The target is pyridoxamine 5'-phosphate oxidase from Cellvibrionales.

Target sequence: MGSMSRDKREAFLAEPRIAVLALNEPDSGPLAVPVWYWYEPGGDLWFETQPESRKGRLLAVGTRVSLCVQETEAPLAYVSIEGPVIEIAEDDRELHEIPMAQRYLGEEEGLAYIENLPTTDSDWKRYIVRPERWRTMDGVI

Starting nanobody, numbered sequentially along the chain: QLQLVESGGGLVQAGGSMRLSCAASRNVYFLIIGWHRQAPGKQRELVAKIFIPDIDYADSVKGRFTISRDNTKNTVYLQMNSLKVEDTAVYYCAAAYRIDSDLYWGQGTQVTVSS

Structure prediction before any mutation:
Amino acid sequence: MGSMSRDKREAFLAEPRIAVLALNEPDSGPLAVPVWYWYEPGGDLWFETQPESRKGRLLAVGTRVSLCVQETEAPLAYVSIEGPVIEIAEDDRELHEIPMAQRYLGEEEGLAYIENLPTTDSDWKRYIVRPERWRTMDGVI
Amino acid sequence: QLQLVESGGGLVQAGGSMRLSCAASRNVYFLIIGWHRQAPGKQRELVAKIFIPDIDYADSVKGRFTISRDNTKNTVYLQMNSLKVEDTAVYYCAAAYRIDSDLYWGQGTQVTVSS
């Protein structure tokens, strides 16, 4: 077992995996919740959530977060990043919501999924995180 | 608002079978939807859920319970076989639109398994 190269860790994170988002929460253990995310090698990571959600209330520009993704079948592996939220941006249906859903559900199902969301659940933002620190493990044994 | 209405509960002898239904006010195909249960004095626990294309079961019910959906009726079912006294609980339908959204809850249906 060993750490991943830069190219390998970026490629691992670029696959549509379920990330565990971890946030500091005052007076308790950290909040840890699953999220869909977007990442392209060399870039920043972003996820979507509602500002009024529990996780959204803990997030601001400058908030440091951790995200961990893992392989759930052998050989086991993980990539974890830590960094600040550098931007909270508008979440566009065509540029962000549909491509995100298609990344995880496929082209047809992802589009249909977004088209069937109620308008009352549509106040979502993108939280852009700069990966500053990486922790990785490649379980090639 | 998403509304969920459970039905099908009641009294059944151990070893018997029962089918629960959850009628939703919206298309169930795109929901993260499933069943939780709460036994007397216990915390509410996940029993089964379905979200395209995945189905998950609690270990305690694997092989005995089957979740399914009928998209034309906007209904999710829980088929419960080989019932045990410890399956006695109020069963709740629960759903969300997105992976990290708050759950909508039905009002629950009582399942009582007698020895």

All structures and changes in binding described here are predictions, not measurements.

The first variant, F30Y in CDR1, has weaker predicted binding than the starting design. The binder's F30 rests against A112, Y113 and N116 on a target helix, whereas the tyrosine version cannot be placed reliably on the target. This patch may have little room for an added hydroxyl. The starting sequence remains the working design.

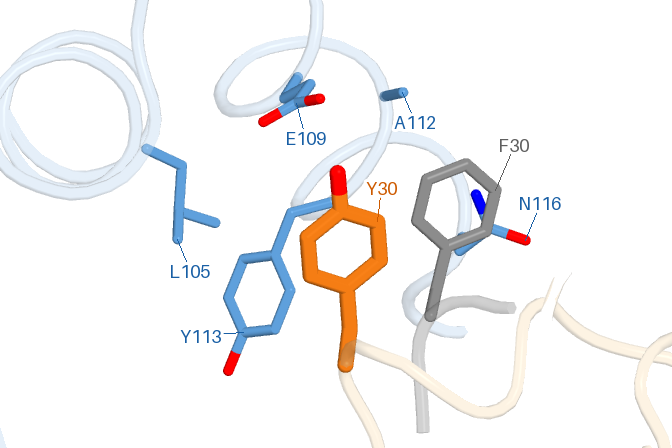
F30Y beside target residues A112, Y113 and N116, with the old side chain in gray, the new one in orange and the target's residues in blue. Each close-up shows one of several predicted models, with close polar atoms joined by dashes; a bond that most other predictions lack is treated as absent in the text.

D100N, in CDR3, improves predicted binding and enters the working design. The aspartate forms a salt bridge with target K55, hydrogen-bonds to T49 and lies against K55 and W124. Asparagine gives up the salt bridge and the T49 bond but stays against K55 and W124, reaches target V35, hydrogen-bonds to the backbone of E48 and bonds to K55 through its own backbone. A neutral amide that can donate a hydrogen bond plausibly suits the surroundings of the acidic E48 better than a carboxylate does.

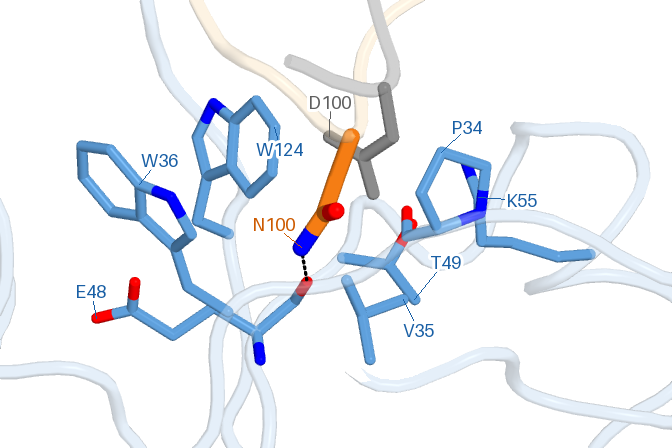
D100N among target residues V35, E48, T49, K55 and W124.

With I52W in CDR2, predicted binding is greatly reduced. The isoleucine only grazes target L105 and E109, and the tryptophan variant has no dependable bound model. Losing such light contact seems unlikely to cost so much, which points to the bulk of the indole as the problem. The mutation is dropped.

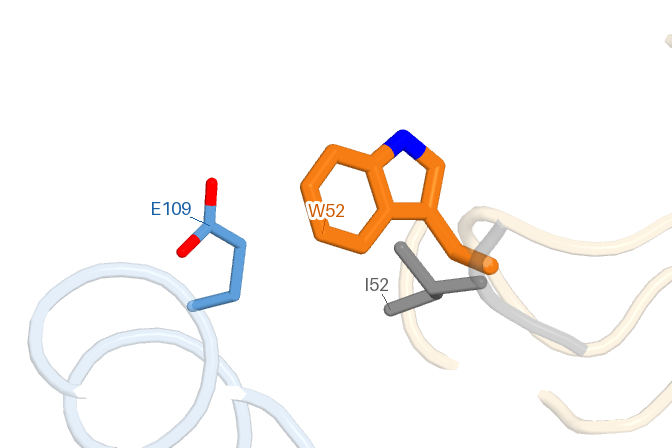
I52W next to target residue E109.

F30W brings a large predicted loss, so the working design keeps F30. The phenyl ring's fit against target A112, Y113 and N116 gives way to an uncertain binding arrangement. Tyrosine and tryptophan are both aromatic and both larger than phenylalanine, suggesting that this helix surface selects for ring size and shape.

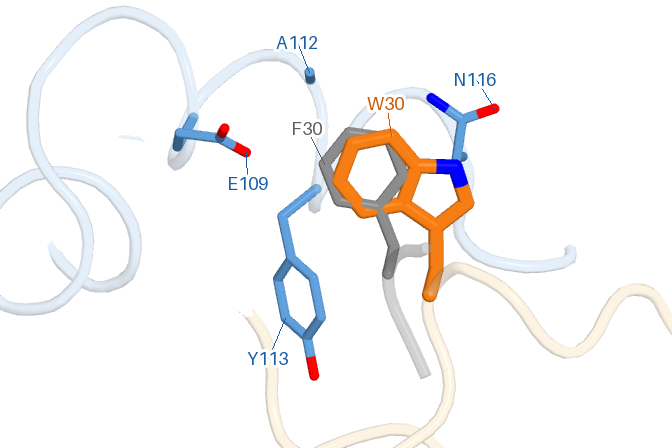
F30W with target residues E109, A112, Y113 and N116.

The predicted effect of R98M, in CDR3, is strongly negative. The binder's arginine forms salt bridges with target E97 and D121 while lying against L117 and W124. Methionine offers a long nonpolar chain but no charge to pair with those acids, a likely cause of the loss, although its complex is too uncertain to show which contacts survive. R98 stays.

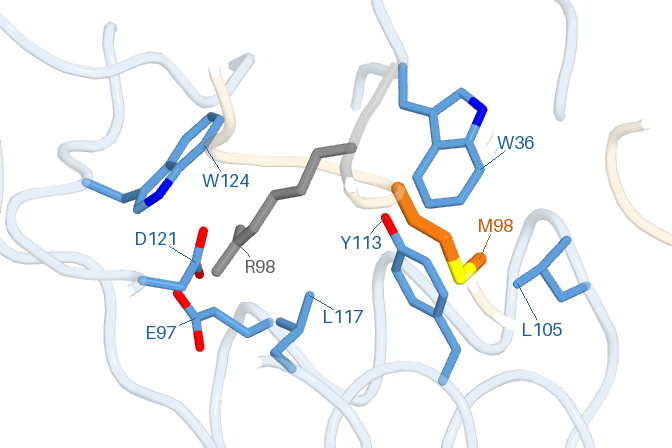
R98M, laid onto the earlier design's pose, with target residues E97, L117, D121 and W124.

F51M in CDR2 makes predicted binding much weaker and is not kept. The binder's F51 sits against a hydrophobic cluster of target W36, L105 and Y113, and no trustworthy placement emerges with methionine. A flat, rigid ring probably fits among these side chains in a way that a flexible thioether cannot, even though both are nonpolar.

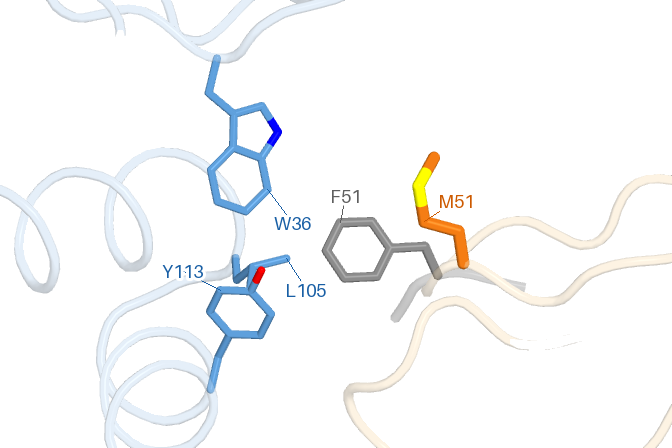
F51M and target residues W36, L105 and Y113.

I99L, in CDR3, leaves predicted binding essentially unchanged. In the working design, the isoleucine contacts target I18 and W36; leucine keeps I18 and exchanges W36 for the neighboring strand residues P34 and V35. The two isomers appear to cover this nonpolar surface about equally well. With no clear advantage to the change, I99 is retained.

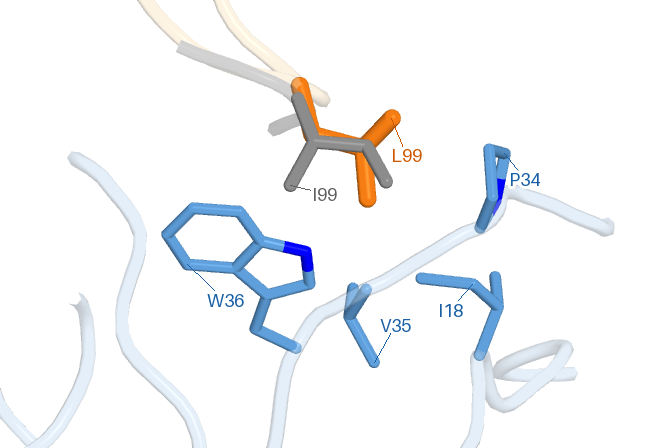
I99L alongside target residues I18, P34, V35 and W36.

P53K in CDR2 gives a predicted gain and joins D100N in the working design. The proline makes no consistent contact with the target, and the lysine only brushes target E109, while the binder's F51 loses its contact with target W36. These contacts do not explain the gain. A positive charge near the acidic E109 could help, as could freeing the loop from proline's backbone constraint, but no salt bridge is seen.

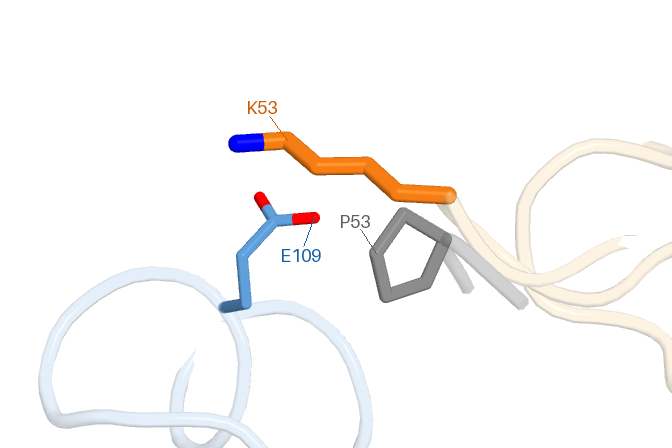
P53K near target residue E109.

For the CDR3 pair R98V/N100Q, predicted binding is sharply reduced, and neither mutation is carried forward. Beforehand, the binder's R98 pairs with target E97 and D121 and leans on L117 and W124, while its N100 rests against target K55. The variant cannot be positioned with any certainty. Valine lacks arginine's charge and reach, and a loss from removing that charge would agree with R98M, but the effect of the longer amide at position 100 cannot be separated out.

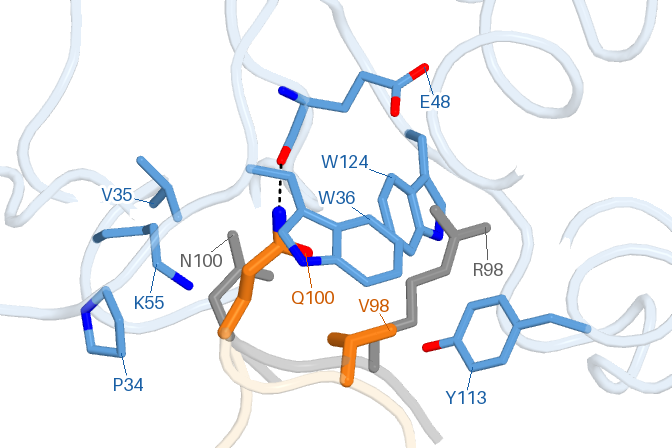
R98V/N100Q with target residues including V35, E48, K55 and W124.

Y29H, in CDR1, has a negative predicted effect. The tyrosine both hydrogen-bonds to target E109 and lies against it, whereas histidine preserves only the hydrogen bond. The larger ring's surface contact seems to matter in addition to the polar interaction, and the working design keeps Y29.

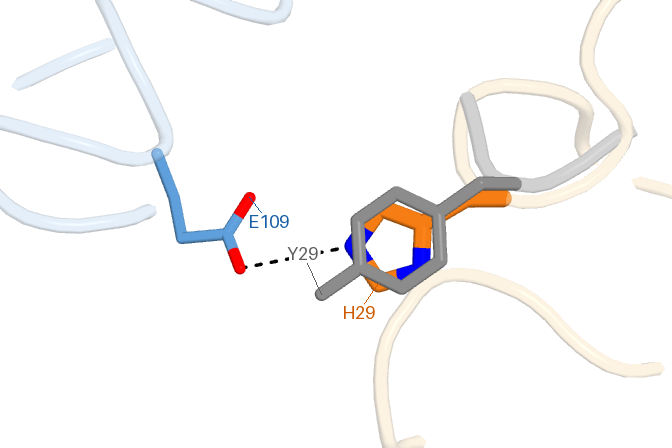
Y29H beside target residue E109.

Predicted binding is stronger with I32F/I52T, which spans CDR1 and CDR2, and both mutations pass into the working design. Where I32 has no lasting contact with the target, F32 settles against target W36 and Y113. The binder's I52, by now resting on target L105 and E109, becomes a threonine that only skims them. Elsewhere, the binder's F51 regains target W36 and its I99 picks up target V35. Extending the aromatic cluster is an appealing explanation, but neither mutation is tested alone, so the gain belongs to the pair.

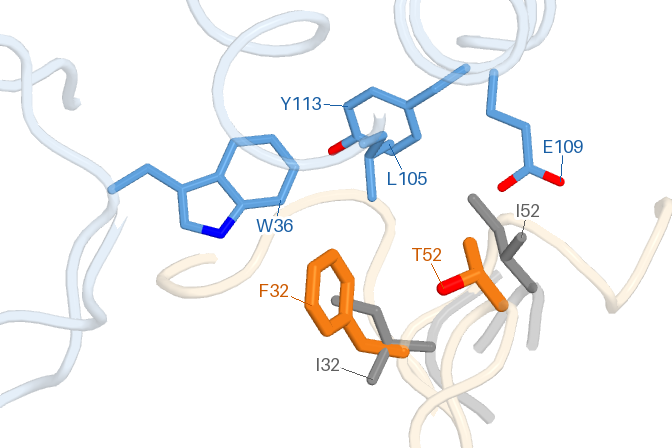
I32F/I52T among target residues W36, L105, E109 and Y113.

Y29H, now applied to the working design that carries F32 and T52, produces a large predicted loss. As before, histidine holds the hydrogen bond to target E109 but lacks tyrosine's close contact with that residue. The penalty is greater in this background, for reasons the contacts do not reveal. Y29 is retained.

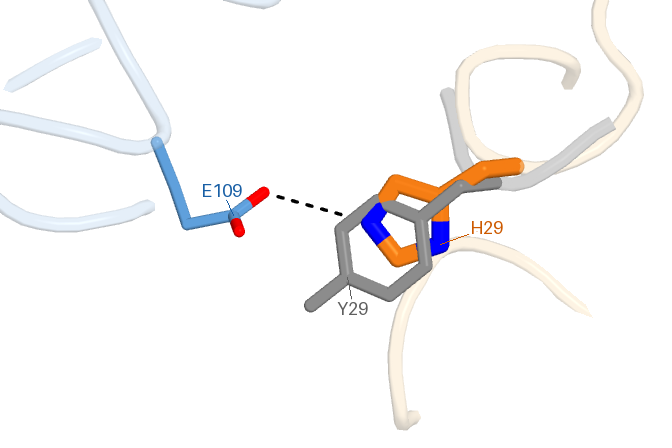
Y29H and target residue E109 in close-up.

I99T reduces predicted binding and is set aside. The isoleucine now spans target I18, P34, V35 and W36, of which threonine keeps only W36; a new contact between the binder's Y97 and target L117 does not make up the difference. Threonine is branched like isoleucine but smaller and polar. Taken with the neutral result for leucine, this suggests that nonpolar bulk matters more here than the exact branching.

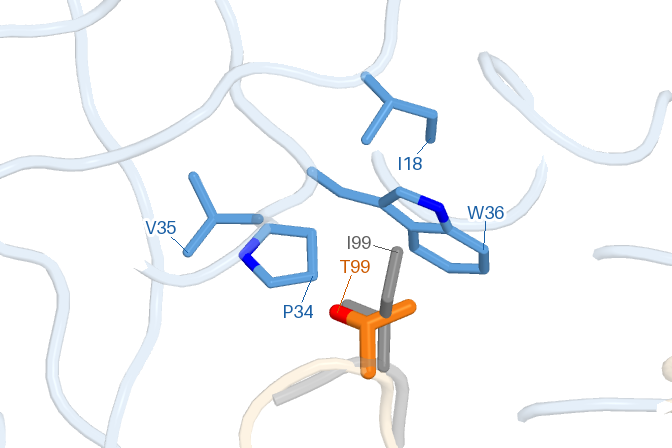
I99T with target residues I18, P34, V35 and W36.

With Y29D, predicted binding is far weaker, and the working design stays as it is. Aspartate keeps neither tyrosine's hydrogen bond nor its ring contact with target E109, and finds no stable partner of its own. It is shorter and brings a negative charge toward a glutamate, so repulsion may add to the cost. The binder's Y97 and S101 gain contacts with target L117 and W124, respectively, without offsetting the loss.

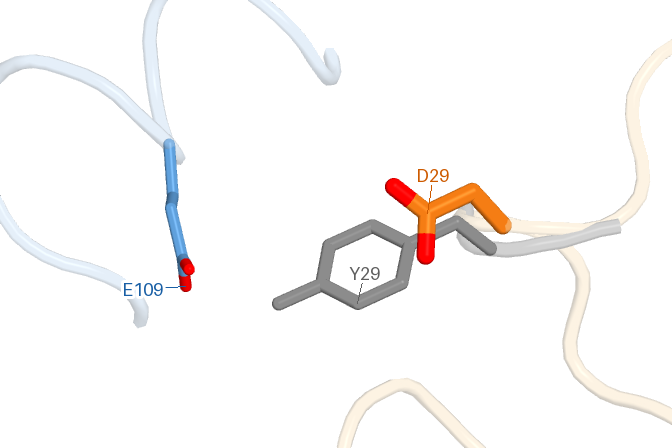
Y29D next to target residue E109.

The predicted effect of Y97F, in CDR3, is about neutral. Either residue hydrogen-bonds through its backbone to target Y113 and sits against target P118. The hydroxyl therefore looks dispensable, as might be expected when the bond comes from the main chain. The working design keeps Y97.

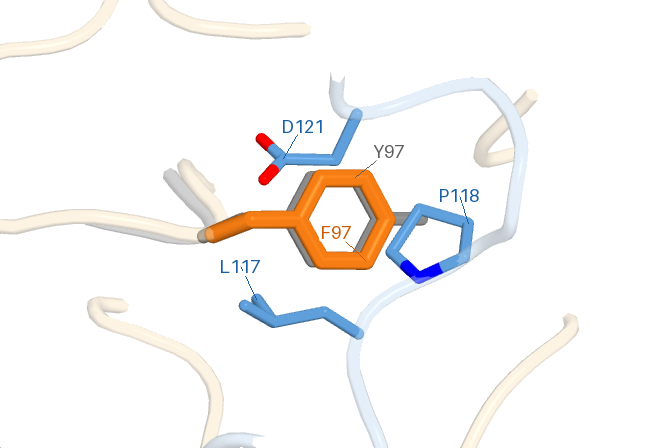
Y97F near target residues L117, P118 and D121.

The best design overall carries I32F/I52T/P53K/D100N. Its predicted binding is much stronger than that of the starting nanobody, and its interface is modelled with confidence.

Final sequence: QLQLVESGGGLVQAGGSMRLSCAASRNVYFLFIGWHRQAPGKQRELVAKIFTKDIDYADSVKGRFTISRDNTKNTVYLQMNSLKVEDTAVYYCAAAYRINSDLYWGQGTQVTVSS

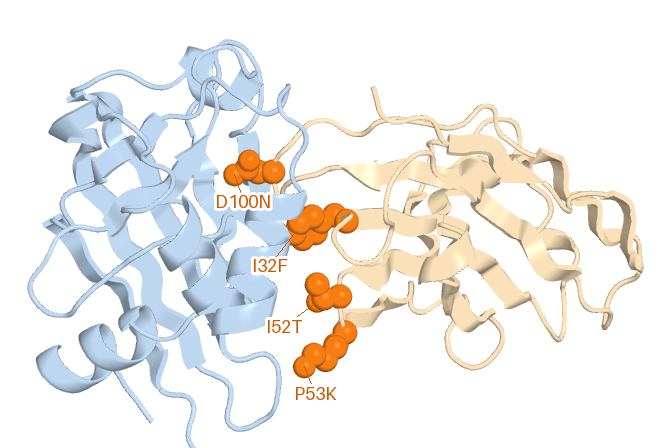
The whole final complex, with the target in pale blue, the binder in pale orange and the side chains that differ from the start as orange spheres.

The predictions favor a binder that covers the target's W36 and the helical stretch from L105 to N116 with aromatic rings. That means phenylalanine at binder positions 30 and 51, and tyrosine at 29, where it both bonds to and lies against target E109. Phenylalanine at 32 extends this surface and is favored together with threonine at 52. Lysine is preferred to proline at 53, though it makes little direct contact.

In CDR3, the predictions favor arginine at 98 to pair with target E97 and D121, isoleucine or leucine at 99 for the nonpolar patch around target I18 and P34, and asparagine over aspartate at 100, near target E48 and K55. Position 97 accepts either tyrosine or phenylalanine. The changes to avoid are a larger ring at 30, methionine at 51, tryptophan at 52, histidine or aspartate at 29, loss of the positive charge at 98 and a small polar side chain at 99.